Side-chain swaps in a minibinder against an Hpt domain

A phenylalanine stands out on the helical surface of this target, an Hpt domain-containing protein from Desulfovibrionaceae. Leucine and valine side chains continue the nonpolar patch beside it, and acidic residues and arginines lie around them.

Target sequence: MIHEGKNLINLSRMLERFDHDRELVDEVVAVFVSETPERVRRLADAAKQGDMEQLVRLAHSLKGVCGTMHAEPLRELSYQVEMAARAGDAQVAGELIPQLLAMLGELSHYLETAAAGDLPSG

Starting minibinder, 66 residues: MLTPEEERERRERRAAVVYALFELIEGRAELTGQTPLEVLESGPLRAGYERYVADVPEEKEEFARQ

In silico complex, binder last:
């Protein structure tokens, strides 16, 4: 399922969570964007290798970050990958990973272009 | 000035920021293999974290134990 970037994150609620501190939110967004290439590579490698323990760790990490940022669709999908990996269900995890990586890339691209243009004022 | 209820709500909101930053730092630590303290000390979120944790010392102590 493919989403428009702005539908993948609720930036107004993120601002509210961070006490409307726009400078801090800008920094959090920048960190997320900068981490995305490594998250993509490590998730793909763990899935390719069938390393369910690593998939649990990587999915759990992404789920937590997305929950904090109010990126609910990606948080939910990360949760599903985490659960499949914990169950040892390599088929379900393998089916979910391409969707997870696509959504992660879409969100990161949206945030990167929003940071270059204009961010929510509050 | 703020009423006692308003002050409580403000402190809760700031504590929520500290917790949110803690979650982000933990997430990066899991990604990089560093400890959370290593991520905090070398990362771009340090100044924000330190600004907010001054109001919520209990949260600072909890994070340091990680």

That phenylalanine is target Phe18. The binder lays its first helix across it, while a loop and the third helix reach neighboring parts of the site. Every structure and every effect on binding described here is computed rather than measured. Each design is compared with the reference, meaning the best design so far, which at first is the starting sequence.

1. Problem: What happens on changing binder glutamate 30 to asparagine? Solution: The swap is computed to be neutral, and the reference stays. Glutamate, on the first helix, only grazes target Arg57, His60 and Ser61, and asparagine does the same. The negative charge seems to contribute little at such a loose contact.

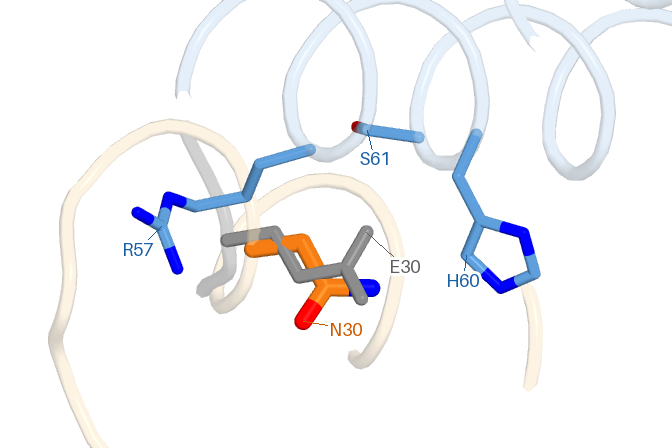
Binder glutamate 30 (gray) to asparagine (orange), with target Arg57, His60 and Ser61 in blue. In every panel, a dashed line is a polar contact in that particular model; some don't hold up in repeat predictions, and the text doesn't count them.

2. Problem: How does the binder fare with valine 17 to serine? Solution: It is predicted to bind far worse, so valine stays. Both side chains reach from the first helix to target Phe18, so the contact survives but its chemistry changes. Valine offers the aromatic ring a branched hydrocarbon surface. Serine probably covers it less well and puts a hydroxyl where a nonpolar group fits better.

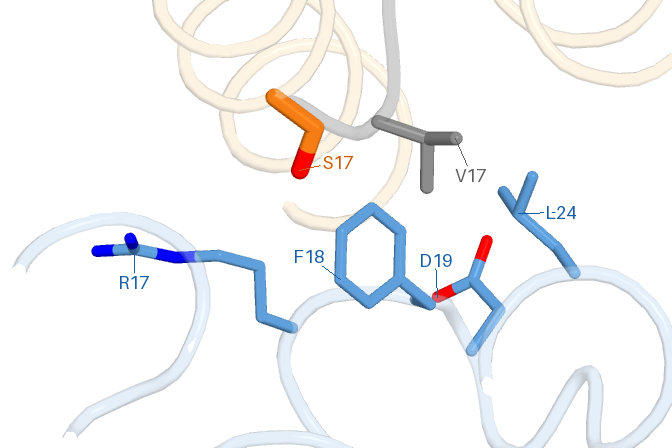
Binder valine 17 to serine, with target Arg17, Phe18, Asp19 and Leu24.

3. Problem: What follows from binder tyrosine 52 to lysine, in the third helix? Solution: Predicted binding is about the same, and tyrosine is retained. Tyrosine rests against target Asp19 and Leu24 and hydrogen bonds to Asp21. Lysine still meets Leu24 and forms a salt bridge with Asp21. Meanwhile binder Arg51 moves its salt bridge from target Asp21 to Glu27, binder Leu45 leaves Glu27, and binder Glu23 gains a hydrogen bond to target Thr68. These gains and losses may cancel.

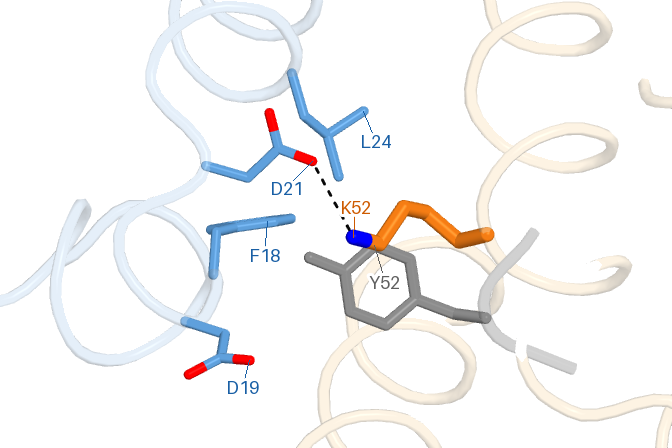
Binder tyrosine 52 to lysine, beside target Phe18, Asp19, Asp21 and Leu24.

4. Problem: What is the effect of binder leucine 31 to isoleucine? Solution: The calculation has no clear preference, leaving the reference unchanged. Leucine, on the first helix, lies against target Glu35 and Arg39, whereas isoleucine meets Arg39 and Leu58. Both make a backbone hydrogen bond to target Arg42, so the swap appears to trade one similar contact for another.

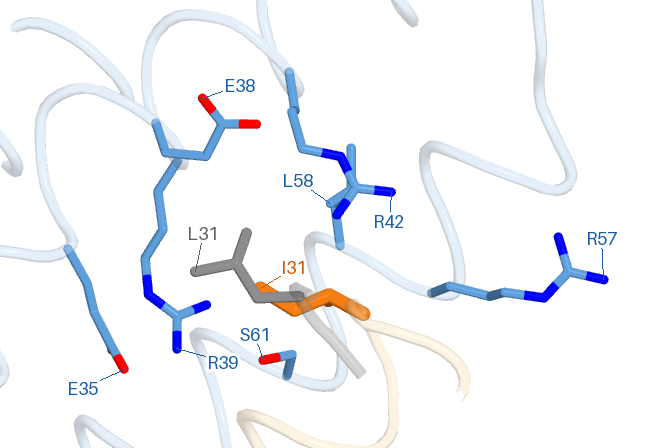
Binder leucine 31 to isoleucine, among target residues including Glu35, Arg39, Arg42 and Leu58.

5. Problem: What comes of combining binder valine 17 to isoleucine, alanine 20 to leucine and arginine 28 to aspartate? Solution: This first-helix combination is strongly disfavored by the calculation and is dropped. Binder Ile17 still touches target Phe18, and Leu20 adds target Thr68 to its contacts with Arg17 and Phe18. However, binder Leu21 and Leu24 both lose Phe18, perhaps displaced by the added bulk. Binder Asp28 also puts a negative charge beside target Glu35, where arginine makes a salt bridge. Crowding and repulsion are both plausible, but no single swap can be blamed.

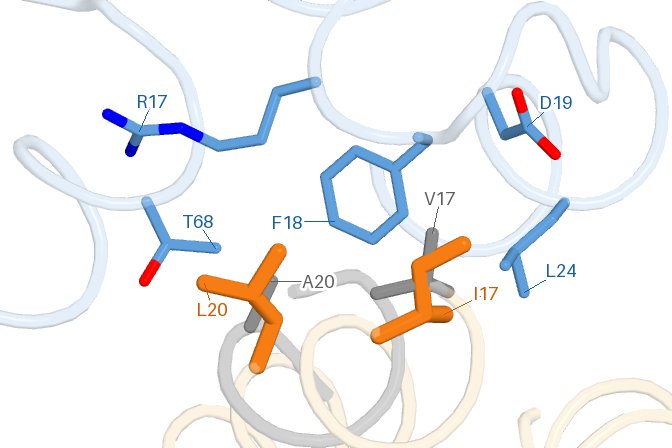
Binder alanine 20 to leucine and valine 17 to isoleucine, with target Arg17, Phe18, Asp19, Leu24 and Thr68.

6. Problem: How do binder leucine 24 to valine, glycine 27 to leucine and leucine 31 to tryptophan perform together? Solution: The design is predicted to bind worse, and the reference stands. Along the first helix, binder Leu24 touches target Phe18, Val28, Val65 and Thr68, but the shorter valine reaches only Val28 and Thr68. Binder Leu27 meets target Gly64 and Val65 in place of glycine's backbone hydrogen bond to Ser61. Tryptophan keeps the contacts at position 31 and adds target Glu38 and Leu58, while binder Glu23 and Arg28 pick up target Thr68 and Val31, respectively. The lost central packing may outweigh these additions, though the swaps are not separated.

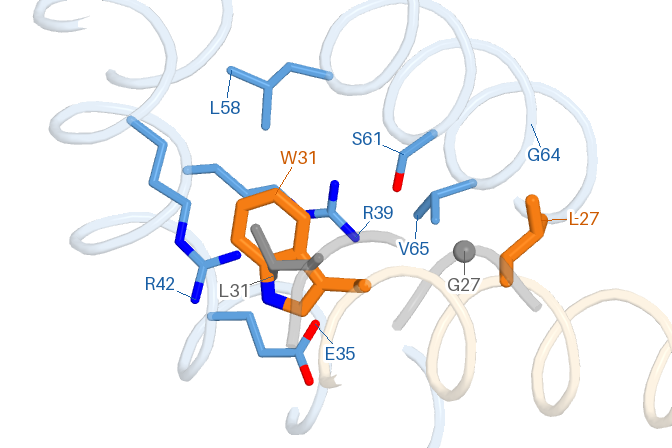
Binder leucine 31 to tryptophan and glycine 27 to leucine, with target Glu35, Arg39, Arg42, Leu58, Ser61, Gly64 and Val65.

7. Problem: What does binder glutamate 30 to serine do? Solution: It leaves predicted binding essentially unchanged and is not adopted. Serine brushes only target Ser61, giving up glutamate's faint contacts with Arg57 and His60, which apparently count for little.

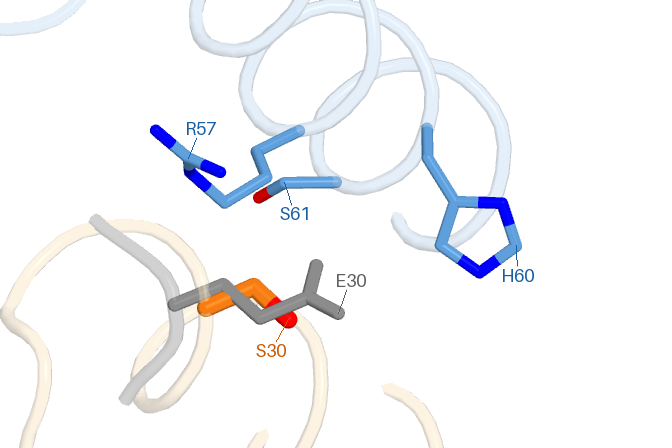
Binder glutamate 30 to serine, near target Arg57, His60 and Ser61.

8. Problem: How does binder alanine 20 to tyrosine compare with the reference? Solution: The two are computed to be about level, so alanine stays. Alanine sits against target Arg17 and Phe18, and tyrosine keeps both while extending to Thr68. There seems to be room for a large side chain here, which cautions against blaming design 5 on size at this position alone.

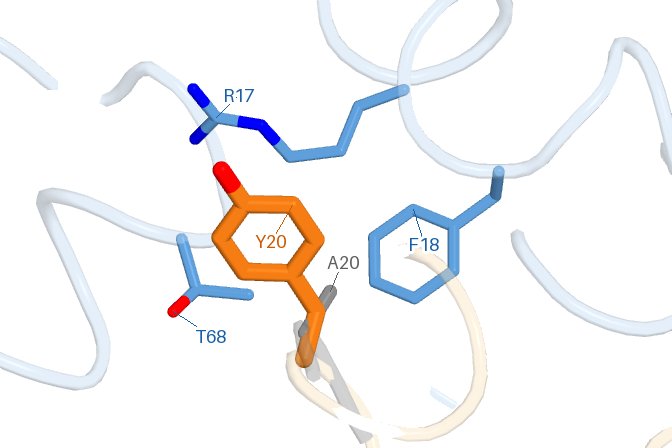
Binder alanine 20 to tyrosine, with target Arg17, Phe18 and Thr68.

9. Problem: What results from binder leucine 31 to aspartate? Solution: The swap is neither favored nor disfavored by the calculation, and leucine remains. Aspartate exchanges leucine's packing against target Glu35 and Arg39, and its backbone bond to Arg42, for a salt bridge with Arg42. Elsewhere, binder Ala16 and Glu23 gain polar links to target Arg17, and Glu23 also bonds to Thr68. Binder Leu21 loses target Phe18, Gly27 loses its bond to target Ser61, and Arg28 loses its packing with target Glu35. The new polar contacts may roughly repay these losses.

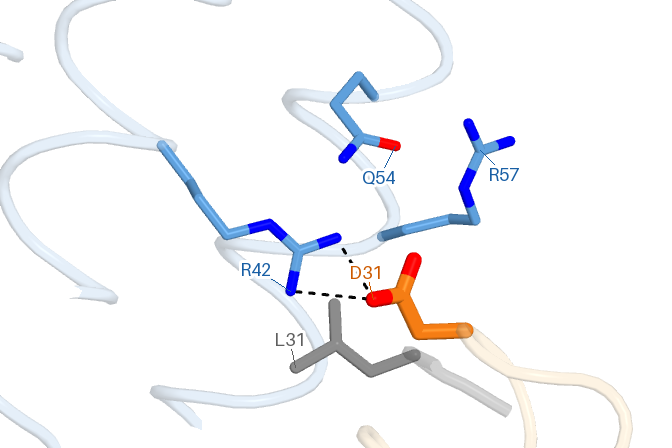
Binder leucine 31 to aspartate, with the old binder laid onto the new pose beside target Arg42, Gln54 and Arg57.

10. Problem: What happens with binder glutamate 30 to tyrosine? Solution: Predicted binding hardly moves, and the reference is unchanged. The ring settles against target His60 and Ser61, which glutamate only skims. With asparagine, serine and tyrosine all comparable to glutamate, this position appears indifferent even to closer contact.

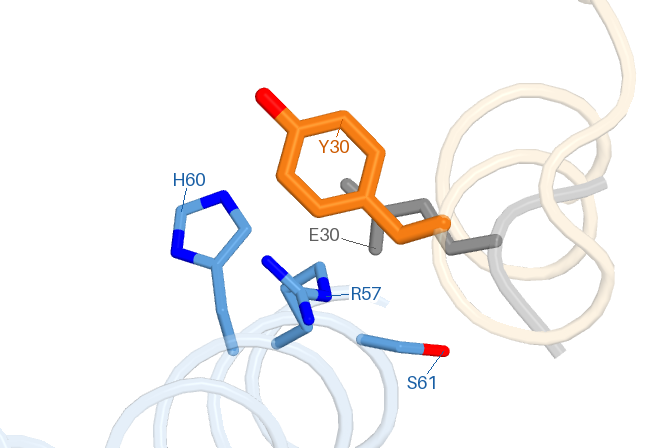
Binder glutamate 30 to tyrosine, alongside target Arg57, His60 and Ser61.

11. Problem: What is the effect of leucine 45 to isoleucine, in the binder's loop? Solution: It is computed to be unfavorable, so leucine is kept. Leucine lies against target Glu27 and Val28, but isoleucine retains only Glu27. Isoleucine branches closer to the backbone, and that shape probably keeps it from reaching the nonpolar Val28.

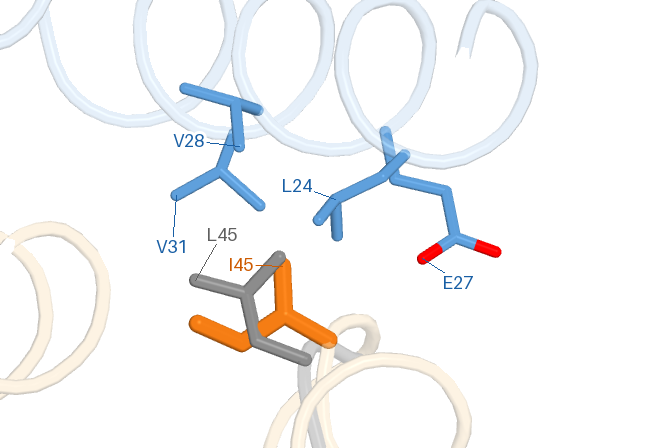
Binder leucine 45 to isoleucine, with target Leu24, Glu27, Val28 and Val31.

12. Problem: What is the effect of proline 44 to valine, in the same loop? Solution: The design is predicted to bind better and becomes the reference. Both residues touch target Val31, so the contacts alone do not explain the gain. Valine may fit that nonpolar neighbor more closely, or removing the proline ring may let the loop relax.

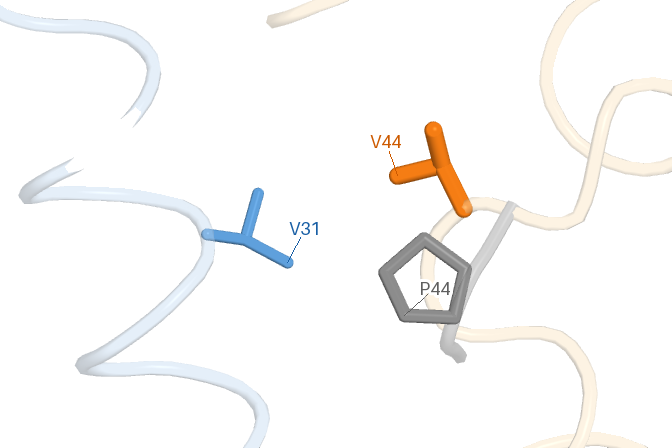
Binder proline 44 to valine, next to target Val31.

13. Problem: How does the new reference respond to binder glycine 27 to alanine? Solution: The calculation finds little difference, and glycine stays. Glycine's backbone hydrogen bond to target Ser61 gives way to glancing contacts with Arg39, Ser61 and Val65. Binder Glu30 also loses its packing with Ser61, while binder Arg14 gains a salt bridge to target Asp19 and Tyr52 comes against that same residue. A methyl group seems to be accommodated through small adjustments.

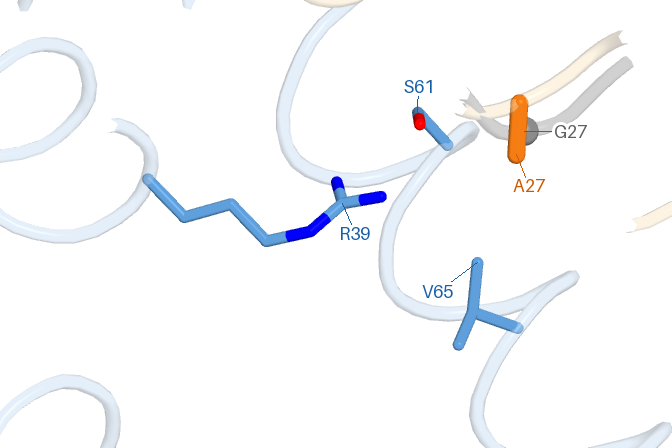
Binder glycine 27 to alanine, with target Arg39, Ser61 and Val65.

14. Problem: What does alanine 64 to glutamate do in the binder's fourth helix? Solution: The swap is favored by the calculation and is carried forward with Val44. Neither side chain makes a lasting contact with the target. Elsewhere, binder Arg13 gains packing against target Asp19, and binder Leu21 loses target Phe18. These shifts offer no clear explanation, and the effect is presumably indirect.

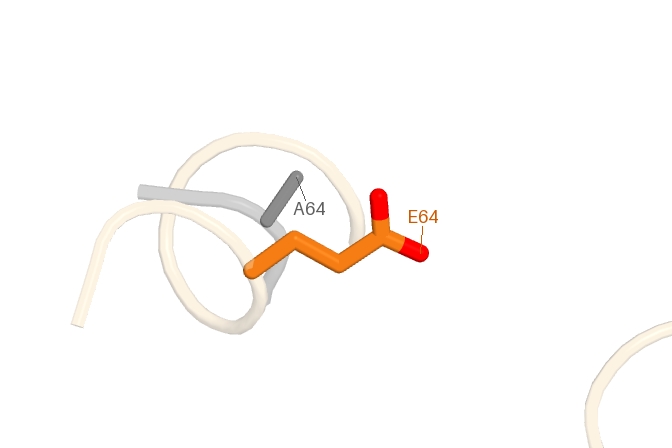
Binder alanine 64 to glutamate, with no target residue near enough to draw.

15. Problem: What comes of combining binder arginine 14 to serine, alanine 16 to valine and arginine 51 to lysine? Solution: The set is computed to be favorable, and all three swaps enter the reference. In the first helix, Ser14 gives up arginine's slight touch on target Asp19, while Val16 reaches target Arg17 where alanine has no steady partner. In the third helix, Lys51 preserves the salt bridge to target Asp21. Binder Leu21 regains target Phe18, and a backbone hydrogen bond to target Glu27 passes from binder Gly48 to Leu45. Fuller packing around target Arg17 and Phe18 may help, but the credit belongs to the set.

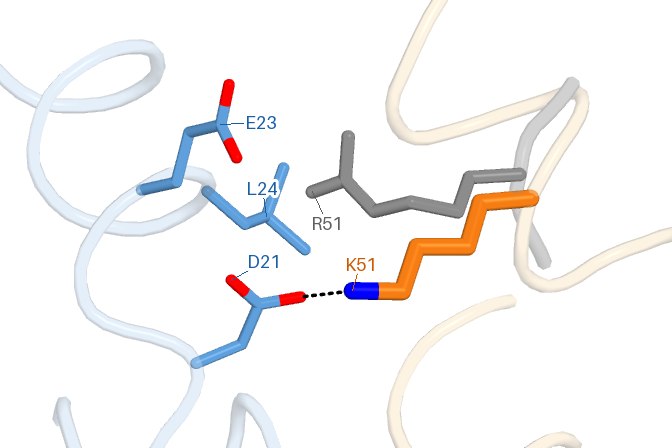
Binder arginine 51 to lysine, with target Asp21, Glu23 and Leu24.

16. Problem: How do binder glutamate 23 to alanine, glycine 27 to leucine and leucine 45 to lysine perform together? Solution: The design is predicted to bind far worse and is set aside. In the reference, binder Glu23 skims target Gly64 and Thr68, and Gly27 hydrogen bonds to target Ser61. Binder Leu45 lies against target Glu27, Val28 and Val31. The variant cannot be placed reliably on the target, so its contacts are unknown. A charge facing the valines or bulk at position 27 could be responsible, but neither is tested alone.

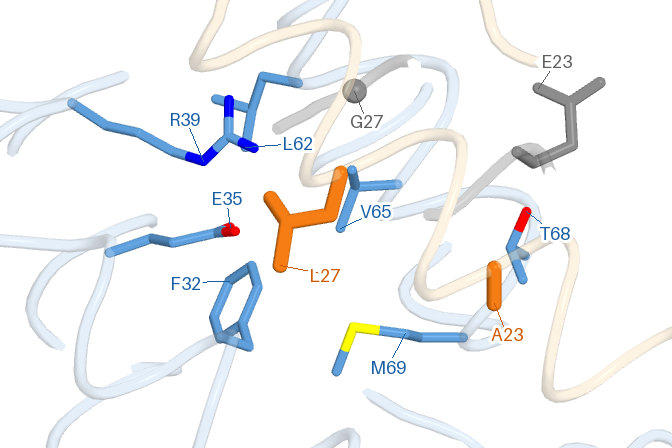
Binder glycine 27 to leucine and glutamate 23 to alanine, laid onto the earlier design's pose near target residues including Glu35, Arg39, Val65 and Thr68.

The best design overall is design 15. It carries Ser14, Val16, Val44, Lys51 and Glu64, has a confidently modelled interface, and is predicted to bind far better than the start.

Final sequence: MLTPEEERERRERSAVVVYALFELIEGRAELTGQTPLEVLESGVLRAGYEKYVADVPEEKEEFERQ

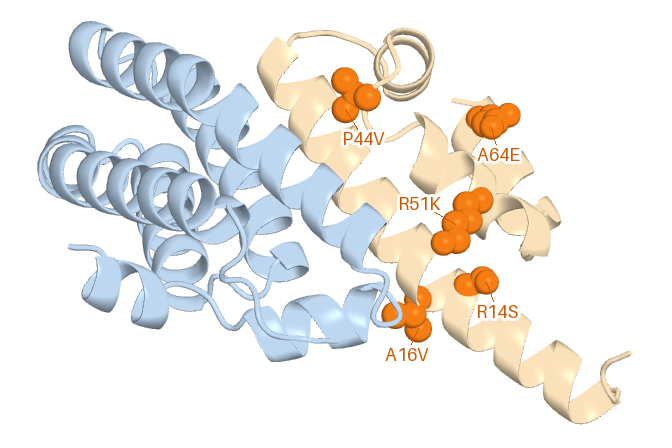
The whole final complex, with the target pale blue, the binder pale orange and the side chains that differ from the start as orange spheres.

What does this target want from a binder? The predictions favor a nonpolar center, with binder Val17, Ala20, Leu21 and Leu24 around target Phe18, and binder Val16 against target Arg17. In the loop, they favor valine at position 44 and leucine at 45, covering target Val31 and Val28.

Around that center, the favored design offers matching polar partners. Binder Arg13, Arg28 and Lys51 pair with target Asp19, Glu35 and Asp21, respectively, and binder Tyr52 also hydrogen bonds to Asp21. The backbone at binder positions 27 and 31 bonds to target Ser61 and Arg42. Binder positions 30 and 31 accept varied side chains, position 20 accepts tyrosine, and position 52 accepts lysine, all without predicted gain. Glutamate at 64 is favored despite lying away from the interface.

The predictions argue against a small polar residue at binder position 17 and against isoleucine at 45. Less certainly, because these swaps appear only in combinations, they argue against shortening binder Leu24, putting leucine at 27, placing a charge at 45, or facing target Glu35 with an acid at 28.